# Mutating a nanobody against an actinomycete Ig-like protein

The target is an Ig-like domain-containing protein from Actinomycetes. The site of interest spans strands and adjoining loops, and mixes aromatic side chains with polar groups. The binder is a 113-residue nanobody, numbered sequentially rather than by an antibody scheme.

Target sequence: MLNRAQFVRRTAATVAGVALAATGFGVAGALQANAAVTQPVAAPVAVKTITIKSDKATAKAWAKVSFSGKTTGIAKNTVVQVQRFENGKWVNFPATTKVTAKSTYSVWVQSGRVGVNKFRVLSAKTASAAVNVTITK

Starting nanobody: EVQLVESGGGVVQPGGSLRLSCVASRITVKDRYMAWYRQTPGNQRDWLATIASGSGTLYADSVKGRFTVSRDNAKNTVYLQMNSLRPEDTALYYCRDMPKSYWGQGTLVTVSS

Predicted complex (target, then binder):
């Protein structure tokens, strides 16, 4: 929580009933000195997420493997970059697509690297979980 | 049976530009993993750029910002636009069909004053 003095709302975990552990206080503009700390509603911090699933866990070398998923907080037409884990680092793979108007993506890859290949996608500086695809001869 | 024919090489001064072409037959270049490599005498072929799925491209650090890979699906051709050429870019340039590991015969680029 940042760009200003921080303290985003409490009452976050319990919306089905107002609870002090979560954001559930009605956010009123009224300020009370020393009574309850009712903080103004901060502008929502944009939460960005992107998921991934693979249509195959195992594929022959150079067979197509498709990744798909959903996004939250990422605008349509934002680039989705496939990455592969190589030598301890995530590196860009030559496969990209764009987020759809429905906040989804689909992209396919091919790899000739036999063995377990670990992939993820990156969009709007937000990475998905990794998926493993075992490439066989 | 895949055939790749590179062309567009030649002699150019430092700072100059060339566009290489790779015409493919018996494969369709659309959405196919195609790459450019180069080779100097006594050395292995060095990977330069790949074009594949979607608009996905990837470049070696040594050429990023100077070289651009593209394709024209109607002509079944892959291109390498080379700008800001340096004497170190002098090499035999190859197009490669990655899935089958076929190579063209290469086209020679010489950068000298």
């Amino acid at each position: 929580m940042l760009n200003r003095a921080q303290f985003v709302r409490r009452t976050a975990a319990t919306v089905a009933g107002v609870a002090l552990a979560a954001t559930g206080f009605g956010v009123a503009g009224a300020l009370q000195a020393n009574a309850a700390v009712t903080q103004p509603v901060a502008a929502p911090v944009a939460v960005k997420t992107i998921t991934i699933k693979s249509d195959k866990a195992t594929a022959k070398a150079w067979a197509k493997v498709s990744f798909s998923g959903k996004t939250t907080g990422i605008a349509k037409n934002t680039v989705v970059q496939v990455q592969r884990f190589e030598n301890g680092k995530w590196v860009n793979f030559p496969a990209t697509t764009k987020v759809t108007a429905k906040s989804t993506y689909s992209v396919w890859v091919q790899s000739g690297r036999v063995g377990v290949n670990k992939f993820r996608v990156l969009s709007a500086k937000t990475a998905s979980a990794a998926v493993n695809v075992t490439i066989t001869k | 049976e895949v055939q790749l024919v590179e062309s567009g090489g030649g002699v150019v001064q430092p700072g100059g530009s060339l566009r290489l072409s790779c015409v493919a037959s018996r494969i369709t270049v659309k959405d196919r993993y195609m790459a450019w490599y180069r080779q100097t005498p006594g050395n292995q072929r060095d990977w330069l750029a790949t074009i594949a799925s979607g608009s996905g491209t990837l470049y070696a650090d040594s050429v990023k910002g100077r070289f651009t890979v593209s394709r024209d699906n109607a002509k079944n051709t892959v291109y390498l636009q080379m700008n800001s050429l340096r004497p170190e870019d002098t090499a035999l340039y190859y197009c490669r069909d990655m899935p089958k590991s076929y190579w063209g015969q290469g086209t020679l680029v010489t950068v000298s004053s």

At the site, the target's Thr96, Val107, Trp108 and Val109 lie in strands, while Trp62, Lys64, Phe93, Pro94, Ala95 and Gln110 lie in loops. Every structure and mutational effect here comes from a prediction model, not from measurement. All mutations are in the nanobody, and each mutant is made from the best design so far, called the parent.

## 1. A52G + S55T

Both positions are in CDR2, and neither has reliable contacts because the model cannot place the starting nanobody. The mutant is far more likely to bind, by the model, and becomes the parent. Gly52 lies lightly against the target's Pro94 and Trp108, while Thr55 hydrogen-bonds to its Thr96 through both backbone and side chain. Removing a methyl at 52 may let the loop settle, though the pair does not separate the two effects.

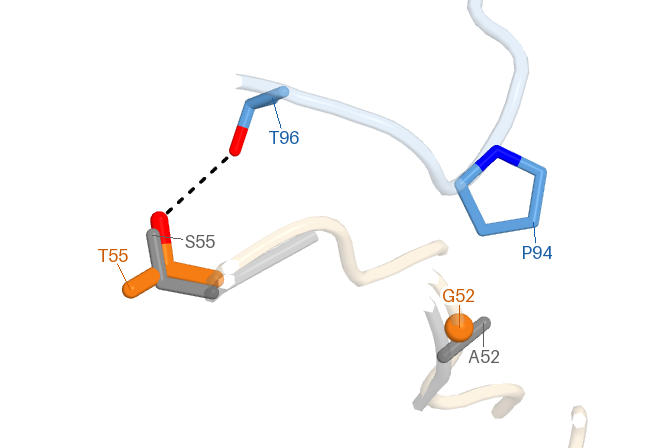
A52G + S55T beside the target's Pro94 and Thr96, with old side chains gray, new ones orange and target residues blue. These views use one predicted model apiece and draw its polar contacts as dashes; only those that persist from model to model count as bonds in the text.

## 2. G52A + T55V

Alanine returns next to the target's Pro94 and Trp108, and valine replaces the threonine bonded to its Thr96. Predicted binding is sharply reduced, with no dependable pose. Valine has threonine's shape without its hydroxyl, but the restored methyl at 52 could equally be responsible.

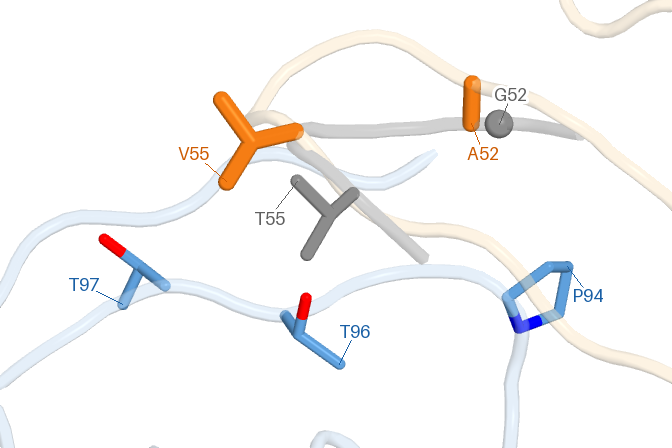
G52A + T55V near the target's Pro94, Thr96 and Thr97.

## 3. Y33N

Tyr33 in CDR1 rests against the target's Trp62, Phe93, Pro94, Trp108, Val109 and Gln110, and hydrogen-bonds to the Gln110 backbone. The mutation is expected to hurt badly. The model no longer settles on a complex, probably because a short amide cannot cover this largely hydrophobic patch.

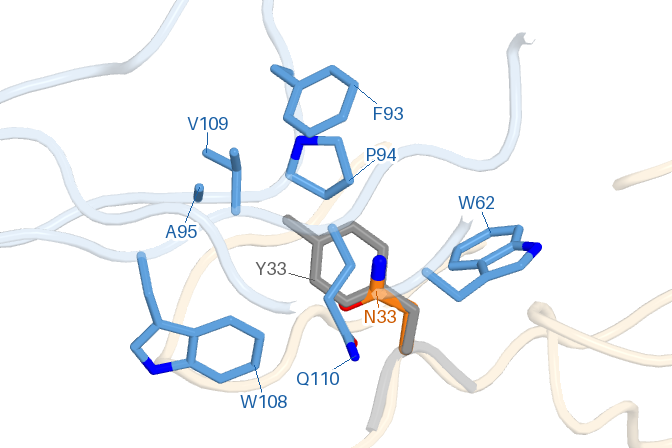
Y33N laid onto the parent's pose, among target residues including Trp62, Phe93, Pro94 and Trp108.

## 4. G54Q

Gly54 in CDR2 only grazes the target's Thr96. With glutamine here, predicted binding is essentially unchanged, and the parent stays. Gln54 packs against and hydrogen-bonds to the target's Thr97 and also bonds to the Ser106 backbone, while the nanobody's Thr55 loses its backbone bond to Thr96. Gains and losses may cancel.

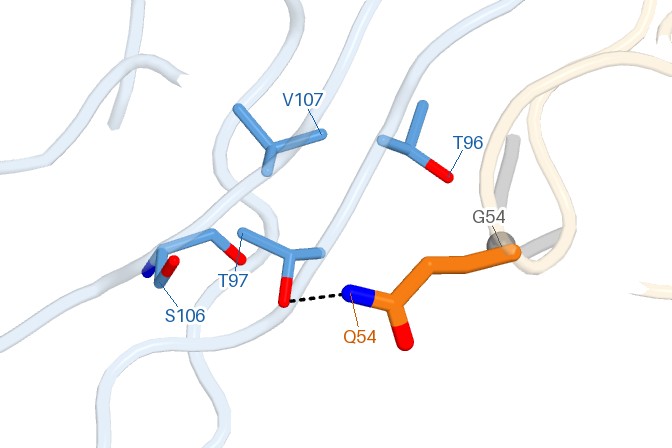
G54Q with the target's Thr96, Thr97, Ser106 and Val107.

## 5. K30G

Lys30 in CDR1 makes only glancing contact with the target's Trp108. Removing its side chain is expected to help, and Gly30 is carried forward. The glancing contact persists, and the backbone of neighboring Asp31 gains a hydrogen bond to the target's Lys64. Glycine may let the loop adjust, and losing a positive charge may ease the approach to that lysine.

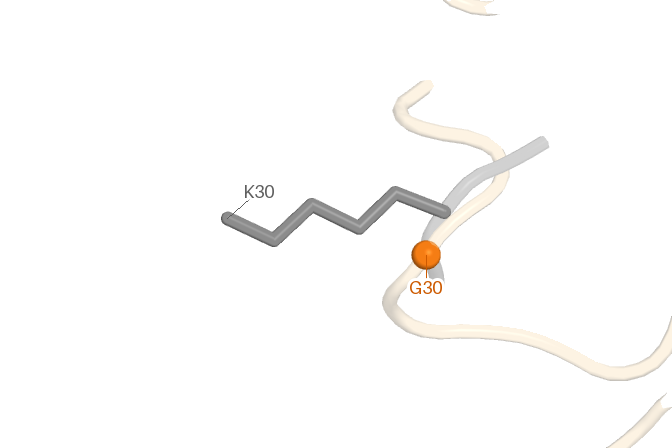
K30G, with no target residue close enough to be drawn.

## 6. P99Y

Pro99 in CDR3 sits against the target's Trp62. The tyrosine mutant is predicted to bind about as well as the parent, which is retained. Tyr99 reaches both Trp62 and Ala63, but the nanobody's Tyr33 leaves Trp62, its Thr50 leaves Pro94, and its Gly56 loses a backbone bond to Thr96. The larger ring seems merely to trade contacts.

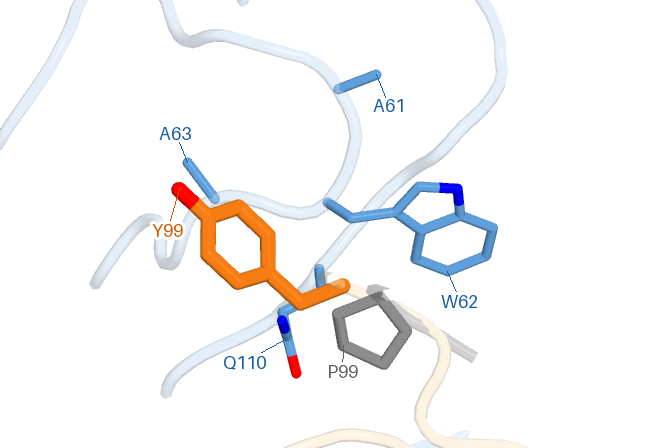
P99Y beside the target's Trp62, Ala63 and Gln110.

## 7. R32L + S53V

Arg32 in CDR1 brushes the target's Trp108 and Gln110. Ser53 in CDR2 pairs backbone to backbone with the target's Pro94 and Thr96, packs against Ala95 and Trp108, and bonds through its hydroxyl to the Trp108 backbone. This mutant is predicted to bind much more weakly.

Leu32 still brushes the same residues, and Val53 keeps everything except the hydroxyl bond. Tyr33 loses its Trp62 contact and a hydrogen bond to the Pro94 backbone, and Gly56 loses its bond to Thr96. The missing polar links are plausible causes, though neither mutation is isolated.

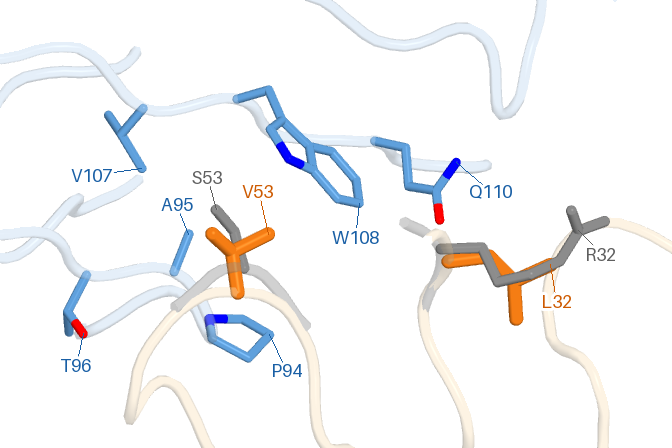
R32L + S53V with target residues including Pro94, Thr96, Trp108 and Gln110.

## 8. G52Y + S53L

Bulky side chains replace Gly52, close to the target's Pro94 and Trp108, and Ser53, bonded to the target's backbone. By the model, the mutant is far less likely to bind. No reliable pose emerges, which suggests too little room at one or both positions.

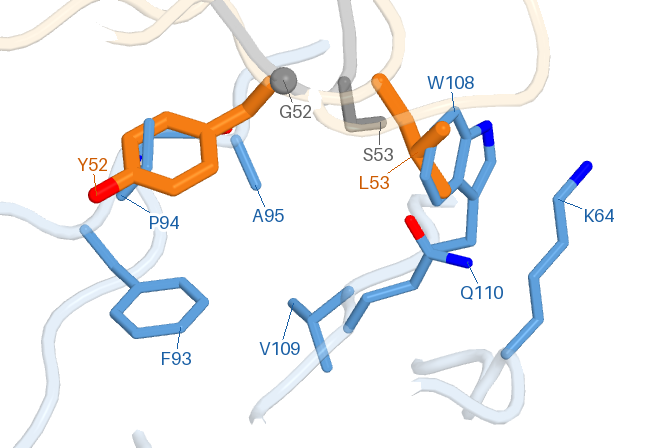
G52Y + S53L laid onto the parent's pose, near the target's Phe93, Pro94, Ala95 and Trp108.

## 9. Y33W

In this parent, Tyr33 covers the target's aromatic patch, with its hydroxyl bonded to the Pro94 backbone and its own backbone bonded to Gln110. Tryptophan is expected to hurt substantially. It keeps the same packing partners and the Gln110 bond, but loses the bond to Pro94. Together with Y33N, this suggests that the site needs both tyrosine's ring and its well-placed hydroxyl.

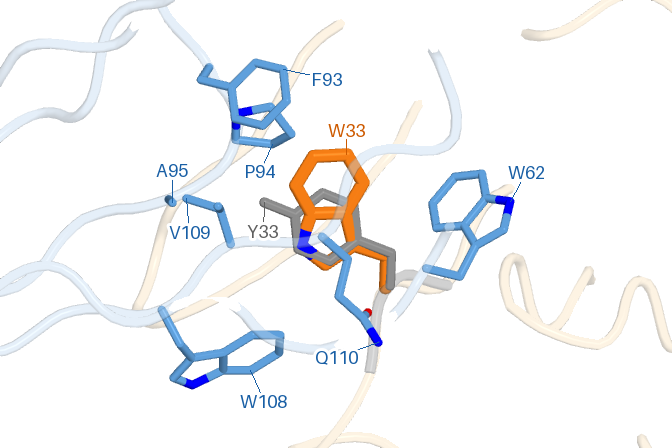
Y33W among target residues including Trp62, Phe93, Pro94, Trp108 and Gln110.

## 10. S53M

Ser53, whose hydroxyl bonds to the target's Trp108 backbone, now changes alone. Predicted binding is reduced. Met53 preserves the backbone pairing and adds packing against the target's Val107, but cannot replace the hydroxyl bond. Extra hydrophobic contact apparently does not compensate, consistent with the valine and leucine mutants.

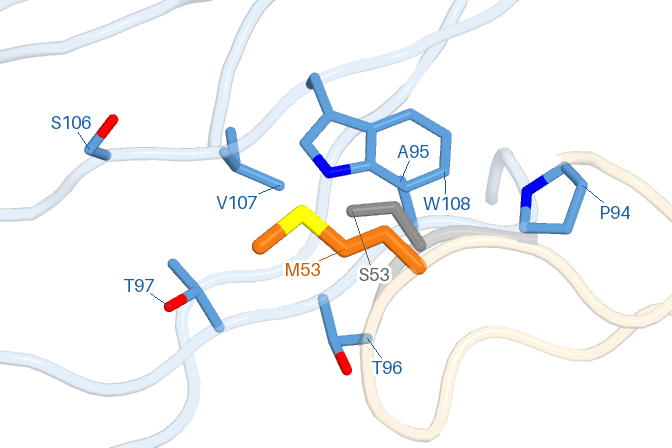
S53M with target residues including Pro94, Thr96, Val107 and Trp108.

## 11. G54A + G56T

Both CDR2 glycines border the target's Thr96: Gly54 grazes it and Gly56 bonds to it through the backbone. The mutant is predicted to bind far more weakly, and the pose shifts. Ala54 still grazes Thr96, while Thr56 packs along Pro94 to Thr96 and hydrogen-bonds to Thr96. However, the nanobody's Ser53 and Thr55 lose their backbone bonds to Thr96, and Asp31 loses its bond to Lys64. Since 54 tolerates glutamine, Thr56 is the likelier, though unproven, cause.

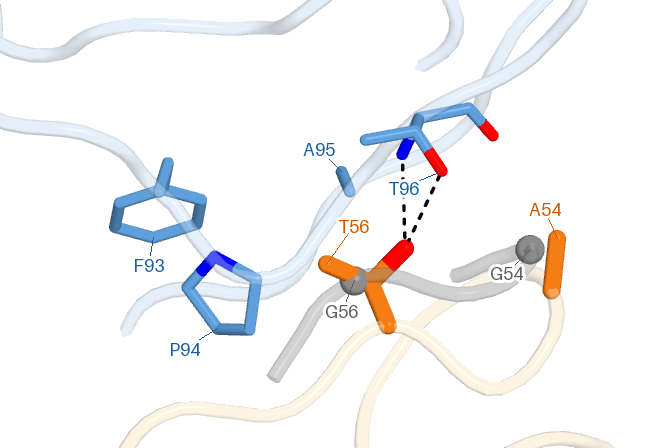
G54A + G56T beside the target's Phe93, Pro94, Ala95 and Thr96.

## 12. T57Y + P99F

Thr57 in CDR2 just reaches the target's Pro94, and Pro99 rests on its Trp62. The pair is expected to hurt. Tyr57 gains nothing, while Phe99 reaches Ala63 and the same contacts disappear as with P99Y. That mutation was neutral, so either Tyr57 or the difference between the rings at 99 may matter; the contacts do not say which.

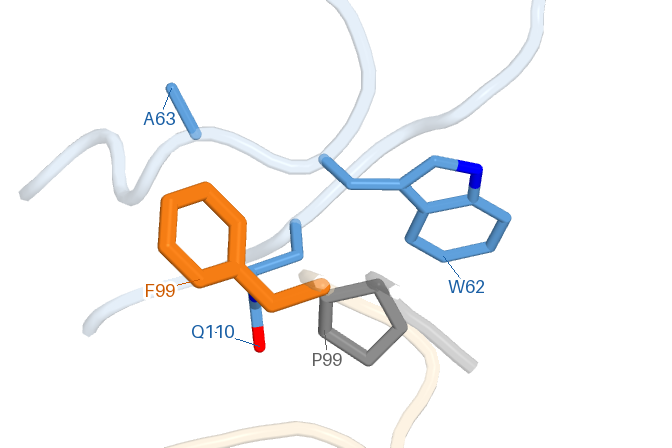
P99F near the target's Trp62, Ala63 and Gln110.

## 13. G52A

Gly52, lying lightly against the target's Pro94 and Trp108, gains a methyl with no other change. Predicted binding is greatly reduced. Ala52 presses on Pro94 and no longer touches Trp108. Even a methyl may hold the loop off the surface, or the backbone may need glycine's flexibility. This supports a major role for A52G in the first mutant and leaves the effect of T55V unresolved.

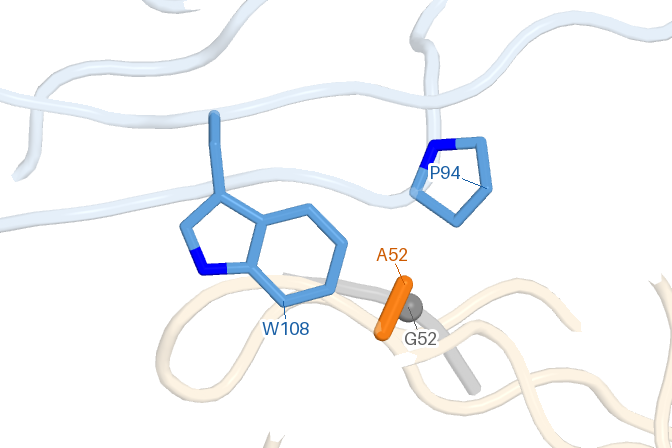
G52A with the target's Pro94 and Trp108.

## 14. L58E

Leu58 in CDR2 packs against the target's Pro94. The glutamate mutant is predicted to bind more tightly and becomes the parent. Glu58 keeps that packing and shows no new bond, so the contacts do not explain the gain. A negative charge may suit this lysine-rich target, but that is conjecture.

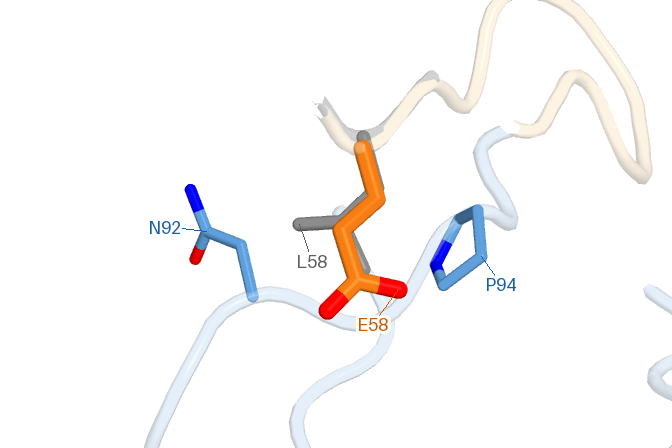
L58E near the target's Asn92 and Pro94.

## 15. D31N + R32P

In CDR1, the Asp31 backbone bonds to the target's Lys64, and Arg32 skims its Trp108 and Gln110. The model finds this mutant much less likely to bind and cannot place it with confidence. Proline may distort the backbone just before Tyr33, or the loss of aspartate's charge may matter.

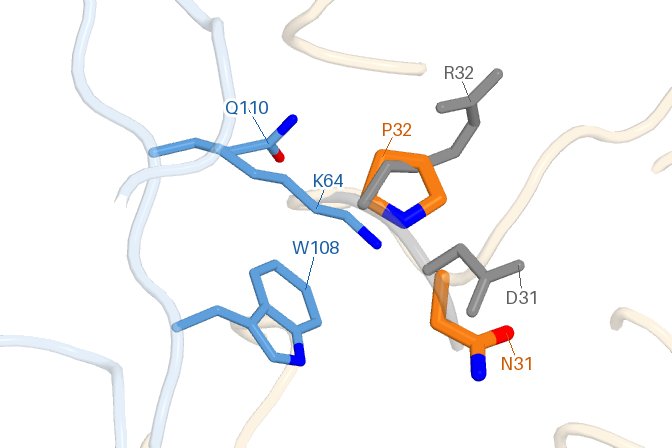
D31N + R32P laid onto the parent's pose, near the target's Lys64, Trp108 and Gln110.

## 16. S53Y + T55G

Ser53 bonds to the backbone of the target's Pro94, Thr96 and Trp108, and Thr55 bonds to its Thr96. Replacing both is expected to hurt severely, and no clear pose remains. Tyrosine is probably too large for serine's place, while glycine removes the hydroxyl at 55; either could contribute.

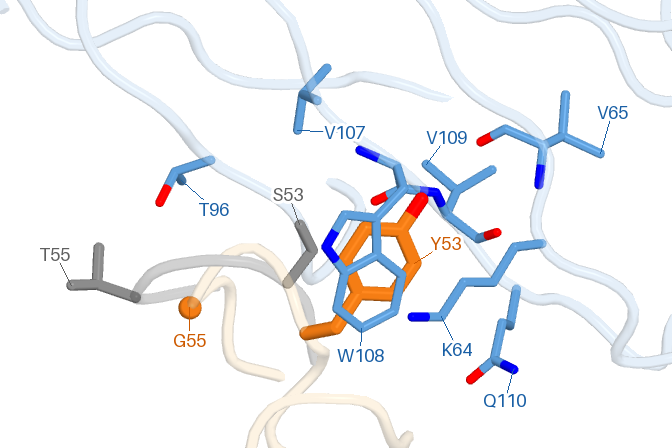
S53Y + T55G laid onto the parent's pose, near target residues including Thr96, Val107 and Trp108.

## 17. G54S + T55N

Gly54 grazes the target's Thr96, and Thr55 is hydrogen-bonded to it. Predicted binding falls steeply. Ser54 now bonds to Thr96, but Asn55 makes no consistent contact. The bonds at 54 apparently cannot stand in for those of Thr55, although the two mutations are not separated.

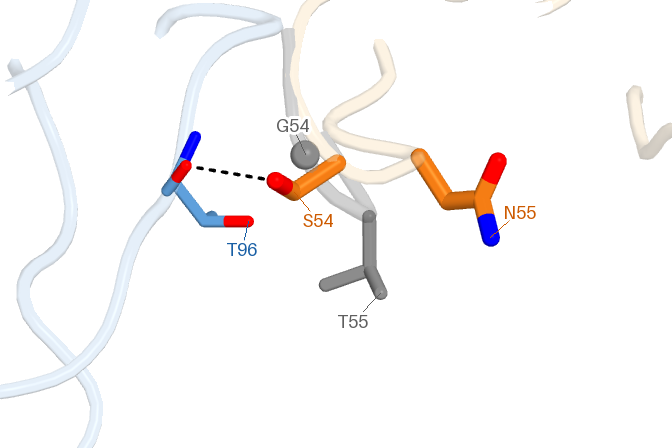
G54S + T55N beside the target's Thr96.

## What the predictions favor

The best design is mutant 14, which carries K30G + A52G + S55T + L58E. It has a confidently modelled interface and is far more likely to bind than the start, by the model.

Final nanobody: EVQLVESGGGVVQPGGSLRLSCVASRITVGDRYMAWYRQTPGNQRDWLATIGSGTGTEYADSVKGRFTVSRDNAKNTVYLQMNSLRPEDTALYYCRDMPKSYWGQGTLVTVSS

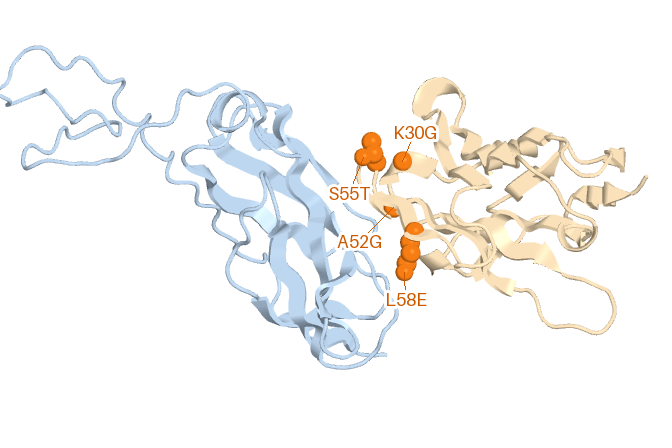
The final complex, with the target pale blue, the nanobody pale orange and the side chains that differ from the start as orange spheres.

The predictions favor tyrosine at nanobody position 33, covering the target's aromatic patch and bonding to its Pro94 backbone. In CDR2 they favor glycine at 52 and a small hydroxyl side chain, serine, at 53, whose backbone pairs with the target's Pro94 and Thr96. Thr55 and Gly56 also look worth keeping, though they are changed only in pairs.

Around this core, glycine at 30 accompanies the Asp31 backbone bond to the target's Lys64, and glutamate is preferred to leucine at 58. Met98 and Pro99 in CDR3 pack against the target's Trp62. Glutamine at 54 and tyrosine at 99 are tolerated without gain.

The changes to avoid are a side chain at 52, bulk or loss of the hydroxyl at 53, and replacement of Tyr33. In these predictions, added packing does not make up for lost hydrogen bonds from Tyr33 and Ser53 to the target's backbone.